User: What chemical problem does this site on the DUF1801 domain-containing protein from an Anaerolineae bacterium pose?

Model: It mixes tyrosines, methionine and tryptophan with lysines and polar loops, so a binder must cover greasy surfaces while accommodating charges. All structures and outcomes here are computed, not measured.

User: The target is MATSKKKFKTVDEYIDSFPPNVKAVLQTIRQTIKEEVPQAAETIKYDMPTYVFHGNLVYFAGWKKHISFYPITGEMEKNIEELSNYKTSGKGTIQFPLNQPLPLPFIRSLIQFRVREHLASAEKDK

The starting 85-residue minibinder is MFTLPELRVLRVVLRRAIRYNKRMARIARRQLREIARAAARRPPSPAARRRHRRVRRALKFYLQEIQLAEYNLEGVLEEIADRTQ

The two are predicted to dock like this:
Amino acid sequence: MATSKKKFKTVDEYIDSFPPNVKAVLQTIRQTIKEEVPQAAETIKYDMPTYVFHGNLVYFAGWKKHISFYPITGEMEKNIEELSNYKTSGKGTIQFPLNQPLPLPFIRSLIQFRVREHLASAEKDK
Amino acid sequence: MFTLPELRVLRVVLRRAIRYNKRMARIARRQLREIARAAARRPPSPAARRRHRRVRRALKFYLQEIQLAEYNLEGVLEEIADRTQ
Repeated sequence: MATSKKKFKTVDEYIDSFPPNVKAVLQTIRQTIKEEVPQAAETIKYDMPTYVFHGNLVYFAGWKKHISFYPITGEMEKNIEELSNYKTSGKGTIQFPLNQPLPLPFIRSLIQFRVREHLASAEKDK
Repeated sequence: MFTLPELRVLRVVLRRAIRYNKRMARIARRQLREIARAAARRPPSPAARRRHRRVRRALKFYLQEIQLAEYNLEGVLEEIADRTQ
């Protein structure tokens, strides 16, 4: 209702709107998330790919020169030294430039860290 | 991929979503304070406990929506700036 014209209804539509080289990178991130968290529901919120598992789990977005991955939490910043090698916003965003290969093992570790955080938080809400 | 006009529309949408969800979060926080005050006076009924859980879950949802919209808005603003100098 906030917008009368939502551009994308699915992650397929979102990714298909990008040039081929960006499309391939976005499909790789998407597939990585699906492999690490097959139980997450894939959806679009505010025209951004969003993964839901006991609330919003992870999201990503494509831009002209990079992709963004979210969230980077305070606990990740404390515990994941490798984050210092990447551009971050200080507000929970990490960026991966499109002119470099994706660091897939690192991205998998971020996803799994987030899953552990999310499950711990869900237990506290019982 | 968004065009520049589409990014400008999305910026408006995201700012409105943030404002709305912040208002809803404030209402939910007020309700939690009311529930806490009532619980200090006497043990809550089963219905009061169910309402408490509903309000806590609603607050969590609103806060998650704010965060999601703020992440997207940051990217949208950066992209607009990059394309327009």

Call the best design so far the template; mutations are always the binder's. D82, on helix 2, has no steady contact. Would D82E be expected to raise or lower binding?

Model: Neither, most likely. Glutamate reaches target K65, but this salt bridge is probably too exposed to matter. The template stays.

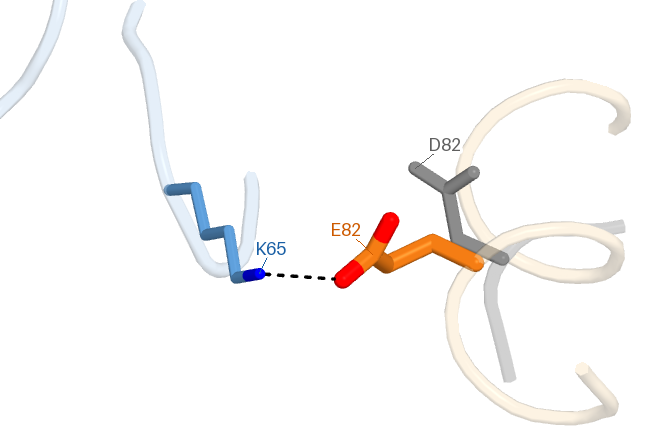
D82E near target K65, with the old side chain gray, the new one orange and target residues blue. Each close-up shows one of several predicted models, with close polar atoms joined by dashes; the discussion ignores those that don't recur across predictions.

User: Loop residue F2 touches target K7, F8 and D47; V76, on helix 2, touches target W63. Is F2L/V76T predicted to bind worse?

Model: No, better, and it becomes the template. L2 keeps target K7 and F8, while T76 only grazes W63. Binder L10 and V13 gain contact with target Y46, and binder E65 switches its hydrogen bond from target Y46 to N56. Helix 1 may settle better, but neither mutation can be credited alone.

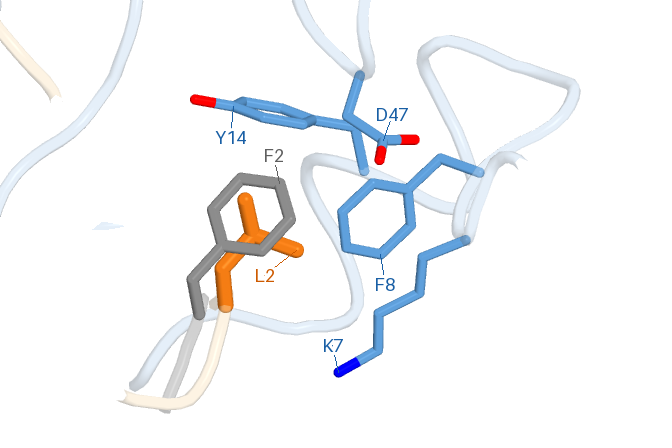
F2L with target K7, F8, Y14 and D47.

User: N72, on helix 2, hydrogen-bonds to the target's Y46 backbone and touches M48. Does N72D improve predicted binding?

Model: No, it declines. Aspartate still touches target M48 but loses the hydrogen bond, plausibly leaving a charge poorly satisfied beside a greasy surface.

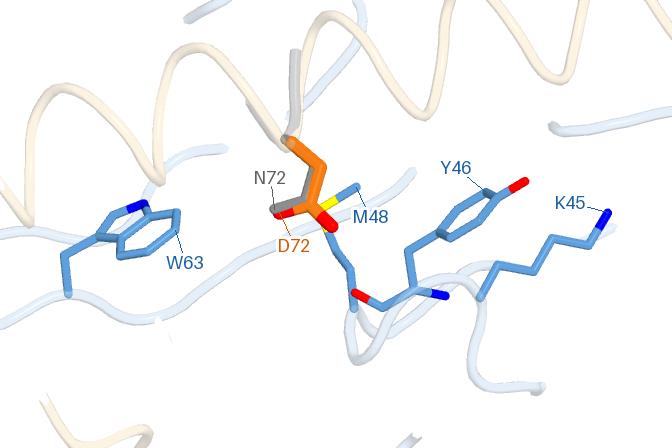
N72D with target K45, Y46, M48 and W63.

User: On helix 1, E6 forms a salt bridge with target K7, and A17 touches target Y46. Does E6K/A17V raise, lower or preserve predicted binding?

Model: It lowers it. The salt bridge disappears, and V17 keeps target Y46 while binder V13 loses it. Charge reversal or crowding could be responsible.

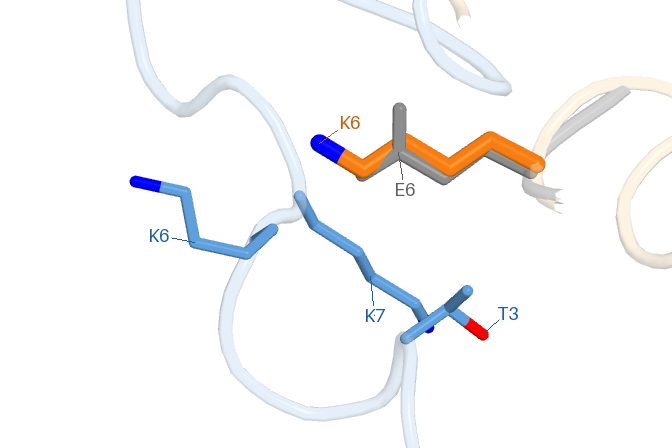
E6K with target T3, K6 and K7.

User: R16, on helix 1, has no steady partner; Q67, on helix 2, hydrogen-bonds to target Y59. Would R16M/Q67W bind any differently?

Model: Yes, more weakly in the prediction. M16 merely brushes target M1 and A2, and W67 finds no lasting contact. The lost hydrogen bond may matter, though neither mutation is isolated.

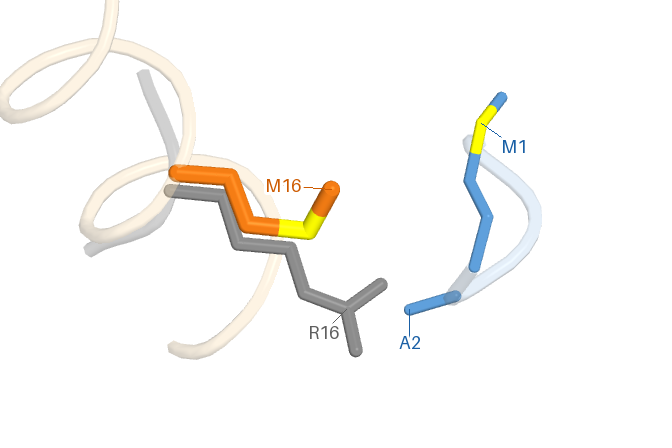
R16M with target M1 and A2.

User: Y71, on helix 2, touches target Y59, Y70, P71, K91 and G92, hydrogen-bonding to the K91 backbone. What happens with Y71L?

Model: Predicted binding improves, making this the template. Leucine gives up target K91 but keeps the rest, and binder Q67 now reaches target P71. A smaller hydrophobic side chain perhaps lets the helix sit more snugly.

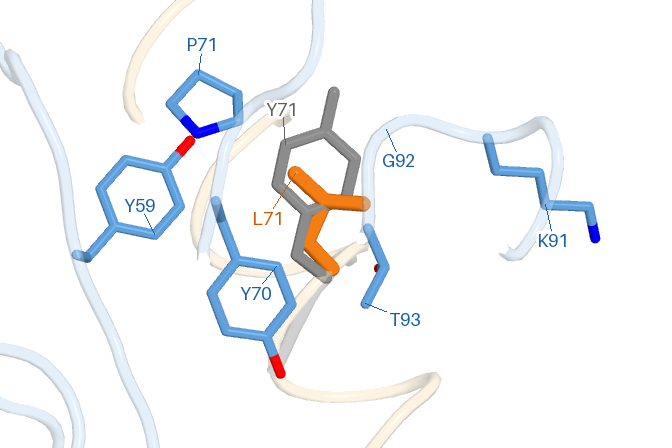
Y71L with target Y59, Y70, P71, K91, G92 and T93.

User: K60, on helix 2, hydrogen-bonds to target S121 and forms a salt bridge with D125. Should K60D raise or lower binding?

Model: It likely leaves binding unchanged, even with aspartate near the like charge of target D125. Water probably screens this spot. The template stays.

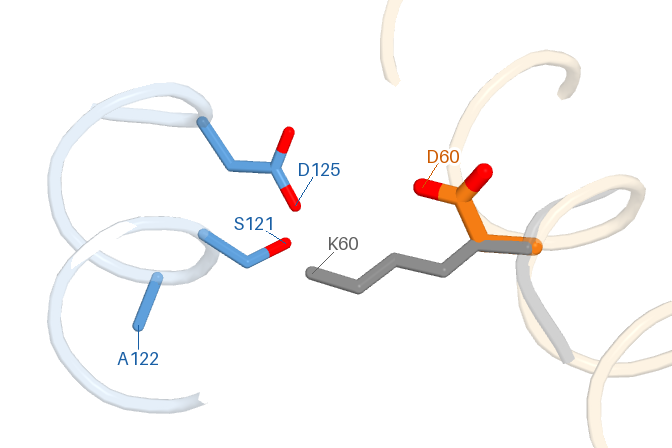
K60D with target S121, A122 and D125.

User: L14, on helix 1, rests against target Y46. Is L14F predicted to be worse?

Model: Yes, far worse. Phenylalanine still meets target Y46, but binder L10 loses it, and binder Q64 and Q67 lose target N56 and P71. The bulkier ring may displace both helices.

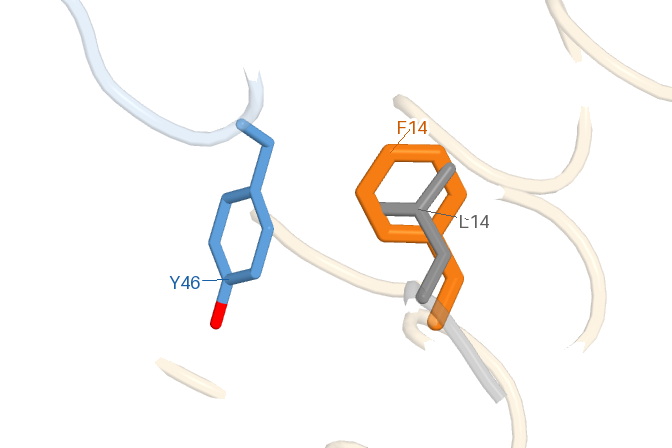
L14F with target Y46.

User: N72 holds the target's Y46 backbone and M48, while T76 skims target W63. Does N72M/T76V improve predicted binding?

Model: No, it is on a par, so the template stays. M72 touches target Y46, M48 and Y59, V76 brushes M48 and W63, and binder L68 loses target M48 and T50. Hydrophobic contact may compensate for the hydrogen bond, suggesting that aspartate's problem is partly its charge.

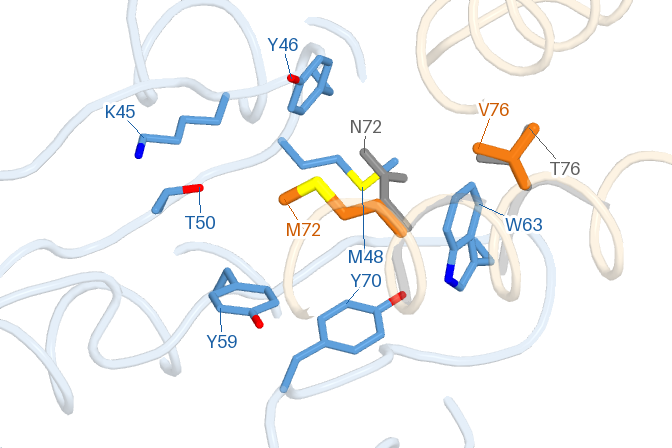
N72M/T76V with target K45, Y46, M48, T50, Y59, W63 and Y70.

User: N21, on helix 1, grazes target Y46; R57, on helix 2, grazes target D125. Consider N21Q/R57S: what is the predicted effect?

Model: It preserves binding. Q21 hydrogen-bonds to target Y46, and S57 has no steady contact. Both may be peripheral, or their effects may cancel. Neither is kept.

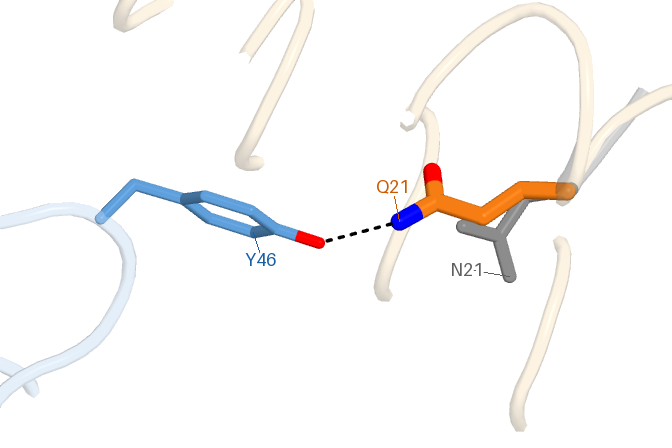
N21Q with target Y46.

User: L68, on helix 2, nestles among target K45, Y46, M48, T50, N56 and Y59. Would L68K bind any differently?

Model: Yes, far more weakly, as modelled. Lysine loses target Y46 and M48, and probably pays heavily for burying a positive charge beside target K45.

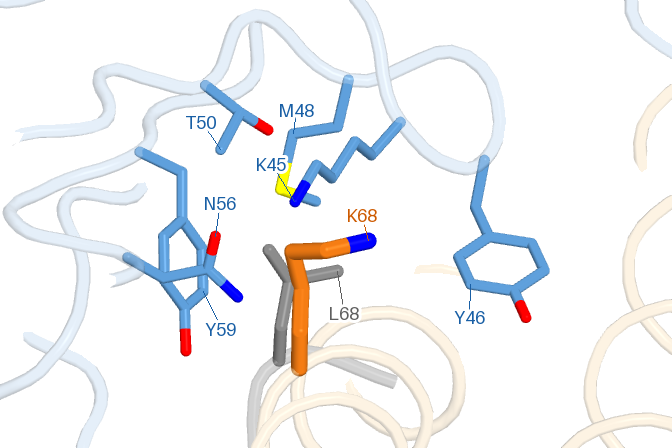
L68K with target K45, Y46, M48, T50, N56 and Y59.

User: Back to K60, which pairs with target S121 and D125. What happens with K60R?

Model: Predicted binding is roughly unchanged, and the template stays. Arginine keeps the salt bridge and hydrogen-bonds to the target's H54 backbone instead of S121. With either charge tolerated, this position seems to contribute little.

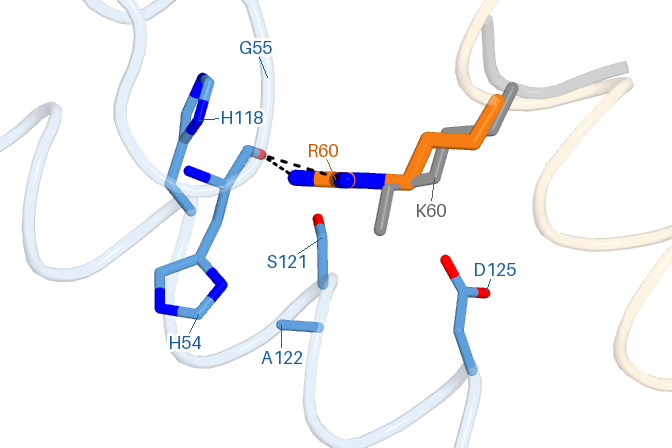
K60R with target H54, G55, H118, S121, A122 and D125.

User: L2 lies against target K7 and F8. Would L2H be expected to raise or lower binding?

Model: Neither, most likely. Histidine keeps target F8 and trades K7 for a hydrogen bond to D47, apparently an even exchange. Leucine stays.

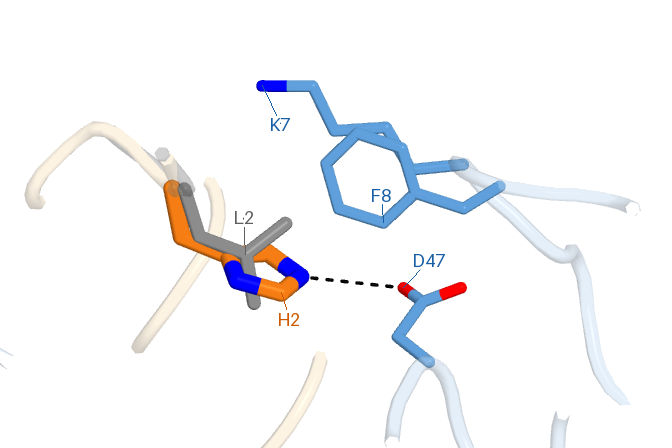
L2H with target K7, F8 and D47.

User: K60 meets target S121 and D125. E65, also on helix 2, forms a salt bridge with target K45 and hydrogen-bonds to N56. Is K60Q/E65F worse?

Model: Yes, far worse in the prediction. Q60 has no steady partner, F65 swaps its polar bonds for contact with target Y46, and binder Q67 and L71 lose target P71. Given the tolerance at position 60, E65F is the likelier cause, though it is not isolated.

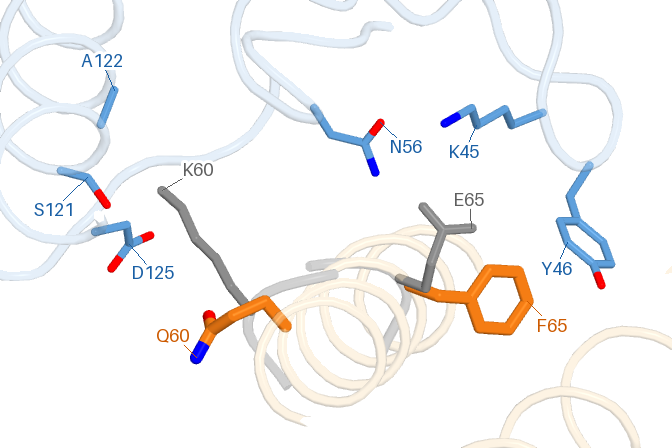
K60Q/E65F with target K45, Y46, N56, S121, A122 and D125.

User: L14 covers target Y46, and E65 holds target K45 and N56. Does L14N/E65F improve predicted binding?

Model: No, it declines sharply. The binder cannot be placed reliably, so there are no new contacts to interpret. Losing both hydrophobic cover and polar bonds is a plausible explanation.

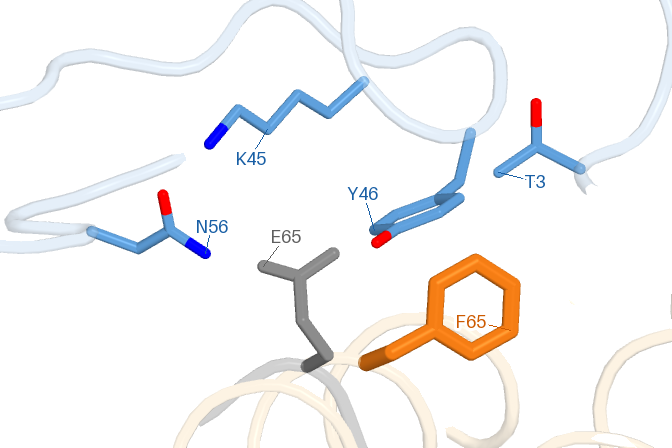
E65F with target T3, K45, Y46 and N56.

User: L14 and L68 both touch target Y46, with L68 also meeting K45, M48, T50, N56 and Y59. Does L14M/L68V raise, lower or preserve predicted binding?

Model: It lowers it greatly. M14 retains target Y46, but V68 loses M48, T50 and N56. Valine may be too short for the pocket, although methionine could share the blame.

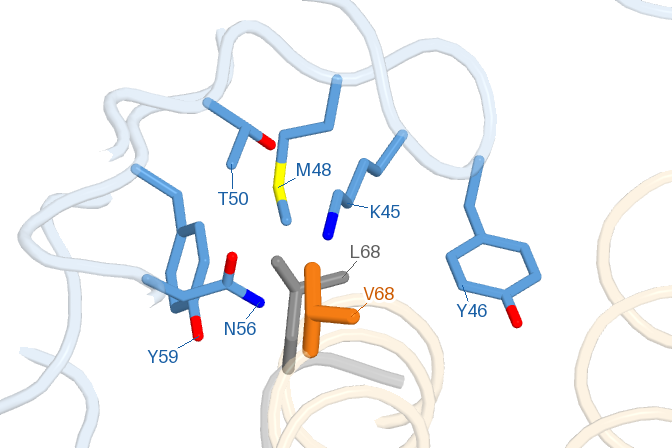
L68V with target K45, Y46, M48, T50, N56 and Y59.

User: Which design comes out best?

Model: The one carrying F2L/Y71L/V76T, predicted to bind far better than the start, with a confidently modelled interface.

Its sequence is MLTLPELRVLRVVLRRAIRYNKRMARIARRQLREIARAAARRPPSPAARRRHRRVRRALKFYLQEIQLAELNLEGTLEEIADRTQ

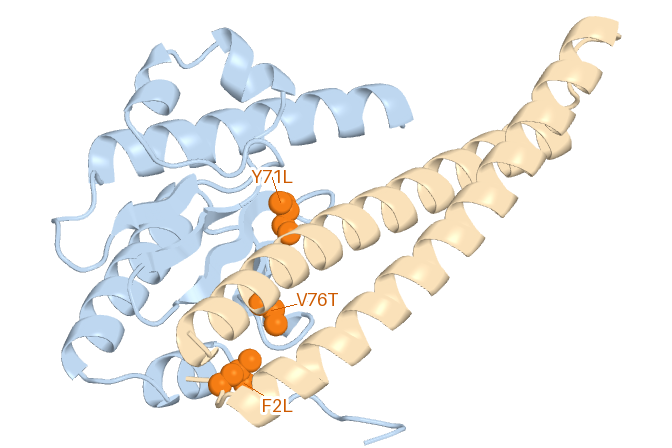
The final complex, with the target pale blue, the binder pale orange and side chains that differ from the start as orange spheres.

User: So what does this target want from a binder?

Model: The predictions favor well-fitted aliphatic side chains at the center. Binder L10, V13, L14 and A17 cover target Y46, L68 fills the pocket by target M48 and Y59, and leucine suits the target's Y70 and P71 patch better than tyrosine at binder position 71.

Around that core, they favor an uncharged residue at binder position 72 and, on evidence from paired mutations only, E65 facing target K45 and N56 and E6 facing target K7. Binder positions 2, 60 and 82 tolerate the alternatives tried, and new polar bonds there bring no predicted gain.

They disfavor phenylalanine at binder position 14, lysine at 68 and aspartate at 72, and probably also a shorter side chain at 68 or an aromatic at 65.